The target is the phosphohistidine phosphatase SixA, from Elusimicrobiota bacterium.

Target sequence: MQVLIVRHAAAGDRAEWSKKGKPDEIRPLTQKGRDKWRQAAKGLCALVDKIDVIVSSPLARAIETADILHKRFPSAKLEKLEALRPGGEAAPVFARLGEADGPAVVAFVGHEPDLSALLARMLTGEPDSFADLRKGSTALVEFEAAPKPGRGVLRWLLQPSQLRRMA

Starting binder sequence: MNSDFLDFILEFAELLRQFLKNRSKISLKAKKRQMKNQIEVLVKFFGSEEDYKEIMKKLKGLLGDSIESIDKFIEYIRELKKKN

Structure prediction before any mutation:
Amino acid sequence: MQVLIVRHAAAGDRAEWSKKGKPDEIRPLTQKGRDKWRQAAKGLCALVDKIDVIVSSPLARAIETADILHKRFPSAKLEKLEALRPGGEAAPVFARLGEADGPAVVAFVGHEPDLSALLARMLTGEPDSFADLRKGSTALVEFEAAPKPGRGVLRWLLQPSQLRRMA
Amino acid sequence: MNSDFLDFILEFAELLRQFLKNRSKISLKAKKRQMKNQIEVLVKFFGSEEDYKEIMKKLKGLLGDSIESIDKFIEYIRELKKKN
Repeated sequence: MQVLIVRHAAAGDRAEWSKKGKPDEIRPLTQKGRDKWRQAAKGLCALVDKIDVIVSSPLARAIETADILHKRFPSAKLEKLEALRPGGEAAPVFARLGEADGPAVVAFVGHEPDLSALLARMLTGEPDSFADLRKGSTALVEFEAAPKPGRGVLRWLLQPSQLRRMA
Repeated sequence: MNSDFLDFILEFAELLRQFLKNRSKISLKAKKRQMKNQIEVLVKFFGSEEDYKEIMKKLKGLLGDSIESIDKFIEYIRELKKKN
């Protein structure tokens, strides 16, 4: 099983959005963030042959990131998972991963610091983060057997600028 | 050797260094395997087979049992960047 961990693309400034009195949940990607992520998602096509399911946080910036990814992998199913919200629990993420077929490729689109903690759990079994994922970064984790904490092997971690240069 | 290839190796080496500082339970053997996987991807797009062999030879000798080994590897890559 292969798992892609994607931090949502660049969104509008949080402080400026807050001044408008609008909920953070609907804060969108910037046009520049969308354009850069489209190019990075094109670069992902050179590394990843398929995605069977894209599971995103329900927040607008994550949904937009997942929608752009889906345009490059249109056979993928699109899903939302509440556990991918900021502050969400890891156990439902692993439960969803356990429901997928053994050869599946599953993408999760979410937020920091939760995604770096999720990555650490996949590699070590513990949430102690070793790195911050930049917006639009993607990591590939491989599980040879059941997708359980501590059983993952990191194949690569690429920043959006590296992905764009692969396009 | 390609400047982008060297920059991307450095970025990943810094991530592995953070593992050691954060007392991660990932074994040094697993960290070495993860570095190898990353280098293989970067060679495909930014390097050559000769670049891969040179870097892997140095990696085999340096990324061993300690944070000091990772620092030595980082220093080696930085010196390669200075030479172009």

Nothing here has been tested at the bench: every structure and every effect on binding is a model's prediction.

## Trial 1: position 42

We begin with isoleucine in place of the binder's Leu42, and this variant's predicted binding underperforms the starting design's. Leu42, in the second helix, only grazes the target's Leu158, yet with isoleucine the model cannot place the binder reliably. So light a contact hardly explains that; perhaps branching near the backbone sits poorly in this helix. We keep leucine.

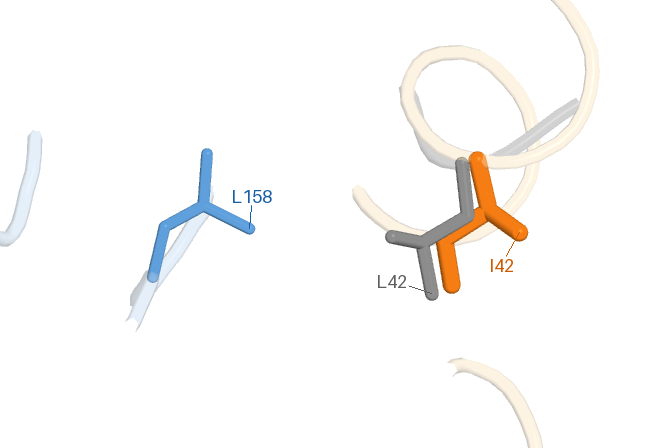
Isoleucine in place of Leu42 near the target's Leu158, with the old side chain gray, the new one orange and target residues blue. Dashes in these pictures mark polar contacts in a single prediction; a bond that most other predictions lack is treated as absent in the text.

## Trial 2: position 23

Given histidine in place of the binder's Arg23, the model expects improved binding. The arginine, in the loop after the first helix, has no lasting contact with the target. Histidine rests against the target's Thr124 and Asp128 and hydrogen bonds to the Asp128 backbone. A compact polar ring seems to settle here more readily than a long, flexible chain. This becomes the best design so far.

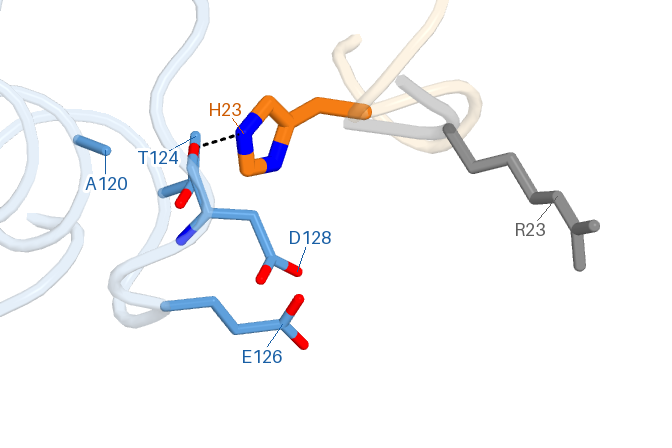
Histidine in place of Arg23, with the target's Ala120, Thr124, Glu126 and Asp128.

## Trial 3: positions 8 and 38

When we model methionine in place of both Phe8 and Gln38 in the binder, the predicted complex is destabilized relative to the best design so far. In the first helix, Met8 keeps phenylalanine's contact with the target's Gln162 and adds Arg165. In the second, Met38 still touches the target's Trp156 and reaches Leu158, but gives up glutamine's hydrogen bond to the Leu157 backbone. Losing either the ring or that bond could be the cost, and neither replacement is kept.

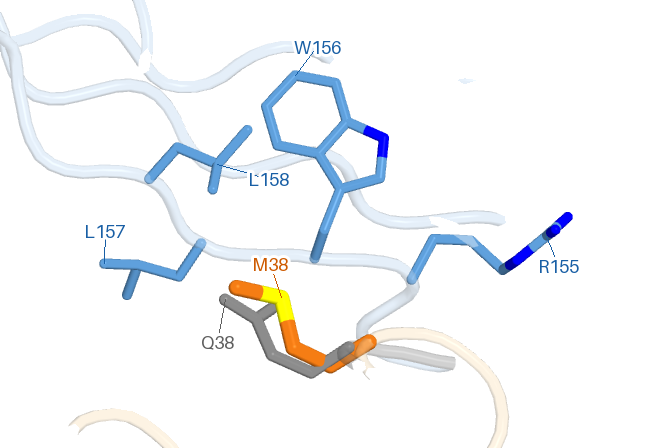
Methionine in place of Gln38, beside the target's Arg155, Trp156, Leu157 and Leu158.

## Trial 4: positions 8 and 44

With tyrosine in place of the binder's Phe8 and arginine in place of its Lys44, interaction with the target is predicted to be favored. Tyrosine keeps a ring against the target's Gln162 and adds a hydrogen bond to Arg165. In the second helix, where lysine had no regular partner, arginine hydrogen bonds to the backbone of the target's Ala46.

Elsewhere, the binder's Asn22 loses its bond to the target's Ser129 backbone, and His23 no longer leans on the target's Asp128. The new bonds plausibly outweigh this, though we cannot divide the credit. Both replacements go forward.

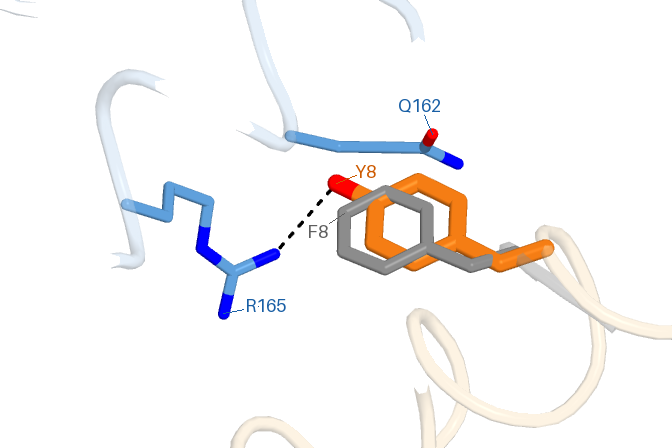
Tyrosine in place of Phe8, with the target's Gln162 and Arg165.

## Trial 5: positions 4 and 19

Put simply, glutamate in place of Asp4 and valine in place of Phe19, both in the binder's first helix, are predicted to make it stick less tightly. Glutamate preserves the salt bridge to the target's Arg165 but not the close packing. Phenylalanine spans the target's Leu123, Thr124 and Phe130, whereas valine reaches only Phe130.

The binder's Val41 gains contact with the target's Leu47, but His23 loses its bond to the target's Asp128 backbone. Valine may be too short, although it is not tested alone. We drop both.

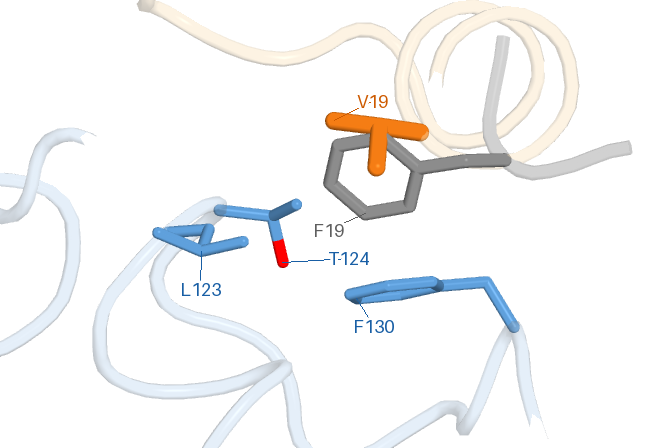
Valine in place of Phe19, facing the target's Leu123, Thr124 and Phe130.

## Trial 6: positions 23 and 38

With arginine in place of the binder's His23 and tyrosine in place of its Gln38, the predicted hold on the target loosens sharply. No trustworthy arrangement emerges to replace histidine's contacts with the target's Thr124 and Asp128, or glutamine's with Trp156 and Leu157. Returning to arginine undoes an earlier gain, but the starting design docked with it, so a bulky ring crowding the target's strand at position 38 is also a suspect. Neither is kept.

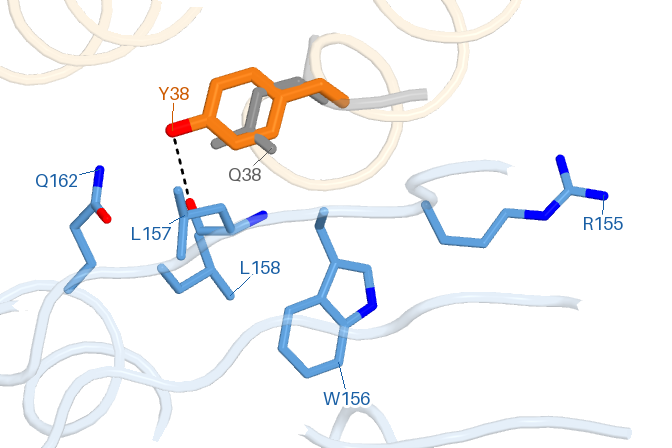
Tyrosine in place of Gln38, with the target's Arg155, Trp156, Leu157, Leu158 and Gln162.

## Trial 7: positions 34 and 46

The next variant has glycine in place of Gln34 and serine in place of Phe46, and its predicted binding falls far short of the best design so far. The model finds no convincing complex. Both replacements strip packing surface from the binder's second helix: glutamine lay against the target's Leu154, and phenylalanine against Arg165 and Met166. Glycine also tends to weaken helices. Either could be responsible, and both are discarded.

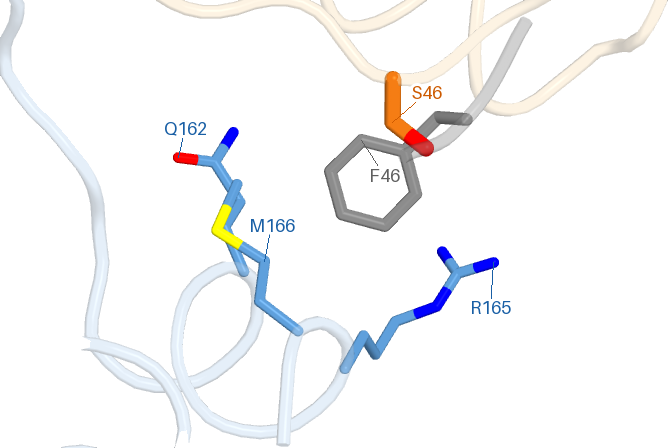
Serine in place of Phe46 near the target's Gln162, Arg165 and Met166, with the variant laid onto the earlier design's pose.

## Trial 8: positions 22 and 34

Given lysine in place of the binder's Asn22 and tyrosine in place of its Gln34, the model expects stronger binding. At the end of the first helix, asparagine only brushes the target's Ser129, while lysine lies along it and hydrogen bonds to its backbone. Tyrosine extends glutamine's contact with the target's Leu154 to Leu123 and Val153. A broad ring would suit that hydrophobic patch, though lysine may contribute too. The pair joins the best design so far.

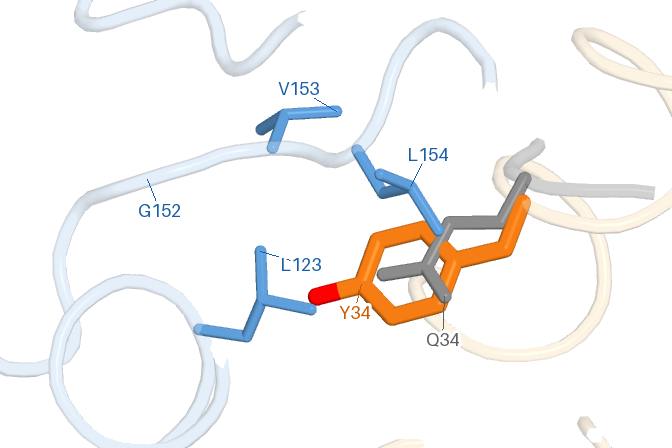
Tyrosine in place of Gln34, with the target's Leu123, Gly152, Val153 and Leu154.

## Trial 9: position 41

When phenylalanine is modeled in place of the binder's Val41, the predicted complex is severely destabilized. Valine, in the second helix, nestles against the target's Trp156 and Leu158; with phenylalanine, the binder's position becomes uncertain. Both side chains are hydrophobic, so the likely problem is size, with a ring too large for the available space. Valine stays.

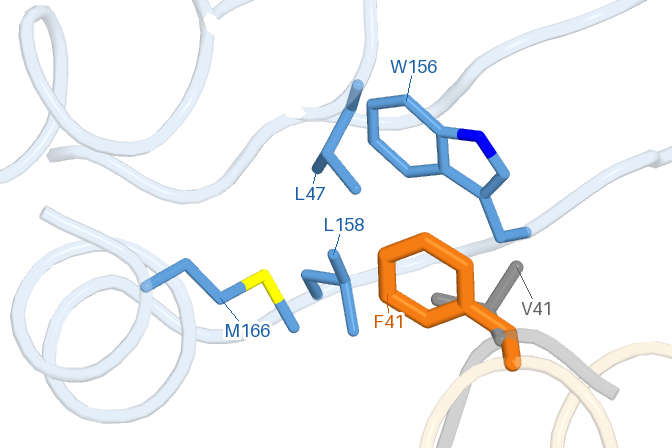
Phenylalanine in place of Val41, among the target's Leu47, Trp156, Leu158 and Met166.

## Trial 10: positions 19 and 38

With leucine in place of the binder's Phe19 and methionine in place of its Gln38, the model favors the interaction over that of the best design so far. Leucine keeps the target's Phe130 but releases Leu123 and Thr124. Methionine again trades the bond to the target's Leu157 backbone for contact with Leu158, while retaining Trp156. The binder's Gln18 and Lys22 now meet the target's Phe130, although Lys22 loses its bond to Ser129 and the binder's Val41 leaves the target's Leu158.

Valine at 19 also touched only Phe130, and Met38 appeared in an earlier losing pair, so these contacts alone do not explain the gain. The accompanying replacements probably matter. We carry both forward.

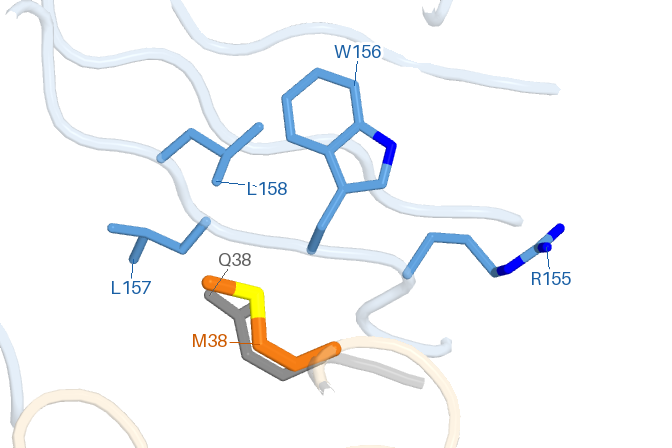
Methionine in place of Gln38, alongside the target's Arg155, Trp156, Leu157 and Leu158.

## Trial 11: position 12

In plain terms, threonine in place of Phe12 is predicted to make the binder stick much less tightly. Phenylalanine reaches from the first helix to the target's Leu154, while small, polar threonine finds no lasting partner. The binder's Met38 also loses the target's Leu158, and Lys22 regaining its bond to the target's Ser129 does not compensate. This lone replacement suggests that hydrophobic bulk matters here, so Phe12 stays.

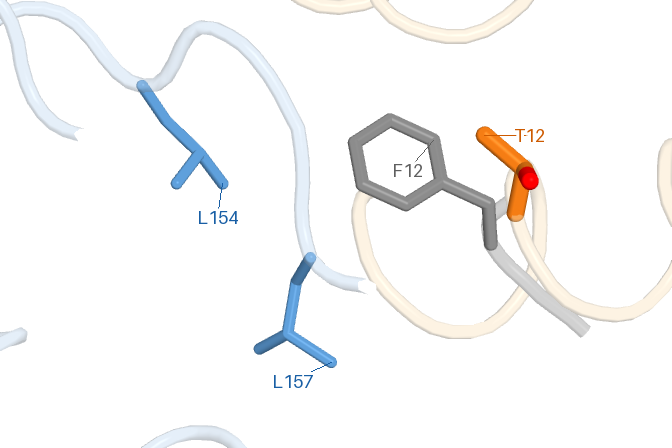
Threonine in place of Phe12, with the target's Leu154 and Leu157.

## Trial 12: positions 55 and 67

With alanine in place of Ile55 and valine in place of Ile67, the binder's predicted hold loosens. These positions, in its third and fourth helices, have no persistent target contact before or after, so the interface offers no explanation. Smaller side chains may leave the binder's own core less well filled. We keep both isoleucines.

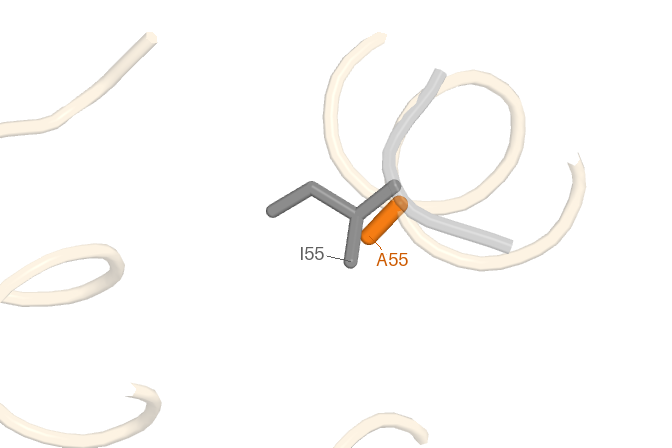
Alanine in place of Ile55, with no target residue close enough to be drawn.

## Trial 13: positions 16 and 47

With methionine in place of the binder's Leu16 and alanine in place of its Gly47, predicted binding roughly parallels the best design so far. Neither original residue steadily touches the target. Met16, in the first helix, just skims the target's Phe130 and Leu154, while Ala47, in a loop, adds no contact. The binder's Leu15 and Ile26 lose the target's Phe130 and Thr124, respectively. These small shifts may cancel out, and neither replacement is adopted.

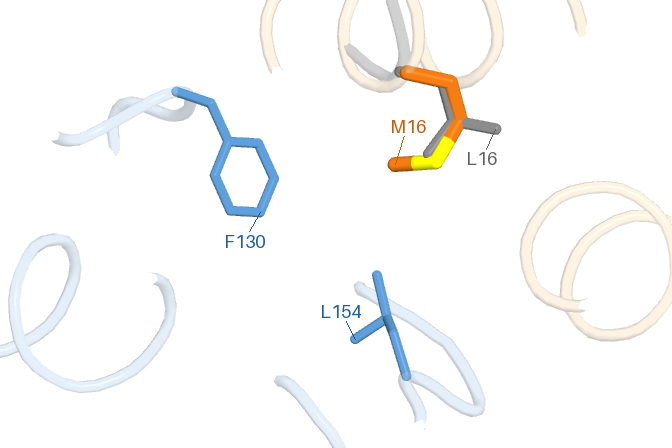
Methionine in place of Leu16, near the target's Phe130 and Leu154.

## Trial 14: positions 19 and 42

Given tyrosine in place of the binder's Leu19 and alanine in place of its Leu42, the model expects greatly diminished binding and cannot settle on a docked structure. Leu19 lay against the target's Phe130, and Leu42 lightly touched Leu158 and Gln162. Phenylalanine was accommodated at 19, so tyrosine's hydroxyl may be awkward. But this is also another loss after removing Leu42, which may support the binder's shape. Both leucines remain.

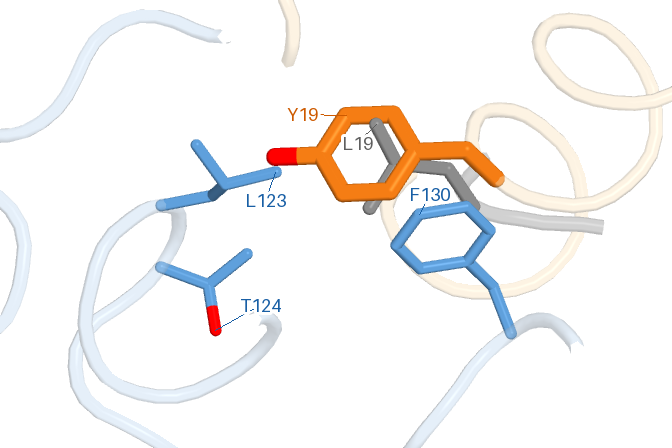
Tyrosine in place of Leu19, with the target's Leu123, Thr124 and Phe130.

## Trial 15: positions 18 and 46

When we model methionine in place of the binder's Gln18 and glutamine in place of its Phe46, the predicted complex is strongly destabilized. Methionine retains contact with the target's Phe130, but Gln46 loses phenylalanine's seat on Arg165 and Met166. The binder's Phe12 also leaves the target's Leu154, and His23 loses its bond to the target's Thr124 and its contact with Glu126, despite a new bond from the binder's Glu11 to the target's Gln162. As with serine, the missing ring at 46 is the likelier cause, though never isolated. Neither replacement is kept.

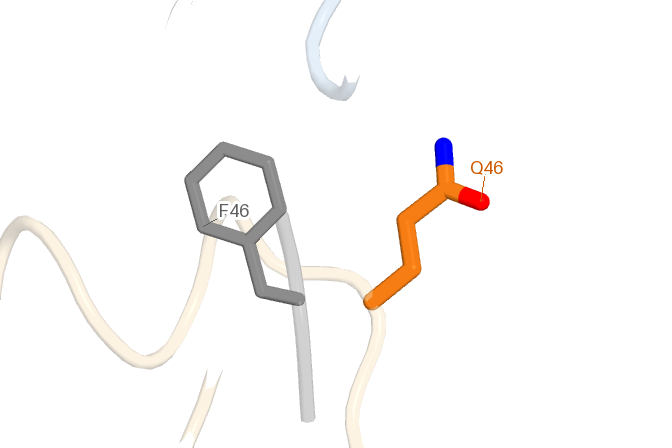
Glutamine in place of Phe46, with the old binder laid onto the new pose and no target residue close enough to be drawn.

## What this target wants

The best design overall comes from trial 10. It carries Tyr8, Leu19, Lys22, His23, Tyr34, Met38 and Arg44, and is predicted to bind far better than the start, with a confidently modeled interface.

Final binder sequence: MNSDFLDYILEFAELLRQLLKKHSKISLKAKKRYMKNMIEVLVRFFGSEEDYKEIMKKLKGLLGDSIESIDKFIEYIRELKKKN

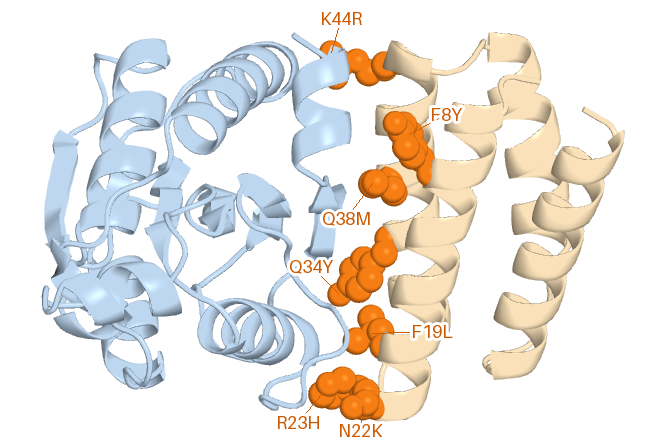
The whole final complex, with the target pale blue, the binder pale orange and side chains that differ from the start as orange spheres.

The predictions favor hydrophobic cover fitted to the target's strands: the binder's Phe12 and Tyr34 on Leu154, and flexible Met38 and small Val41 on Trp156. Binder rings at 45 and 46 cover the target's Met166, while the binder's Leu15, Gln18, Leu19 and Lys22 gather around the target's Phe130.

Around that packing, they favor polar partners. The binder's Asp4 and Tyr8 engage the target's Arg165, and its His23 bonds to the target's Thr124 and Asp128. The binder's Tyr34, Asn37 and Arg44 bond to the target's backbone at Gly152, Leu154 and Ala46, respectively.

In the binder, the predictions argue most clearly against a ring at 41, a small polar residue at 12 and isoleucine at 42. With less certainty, because the replacements came in pairs, they also discourage polar residues at 46, glycine at 34, valine at 19, tyrosine at 19 or 38, and trimming the isoleucines away from the interface.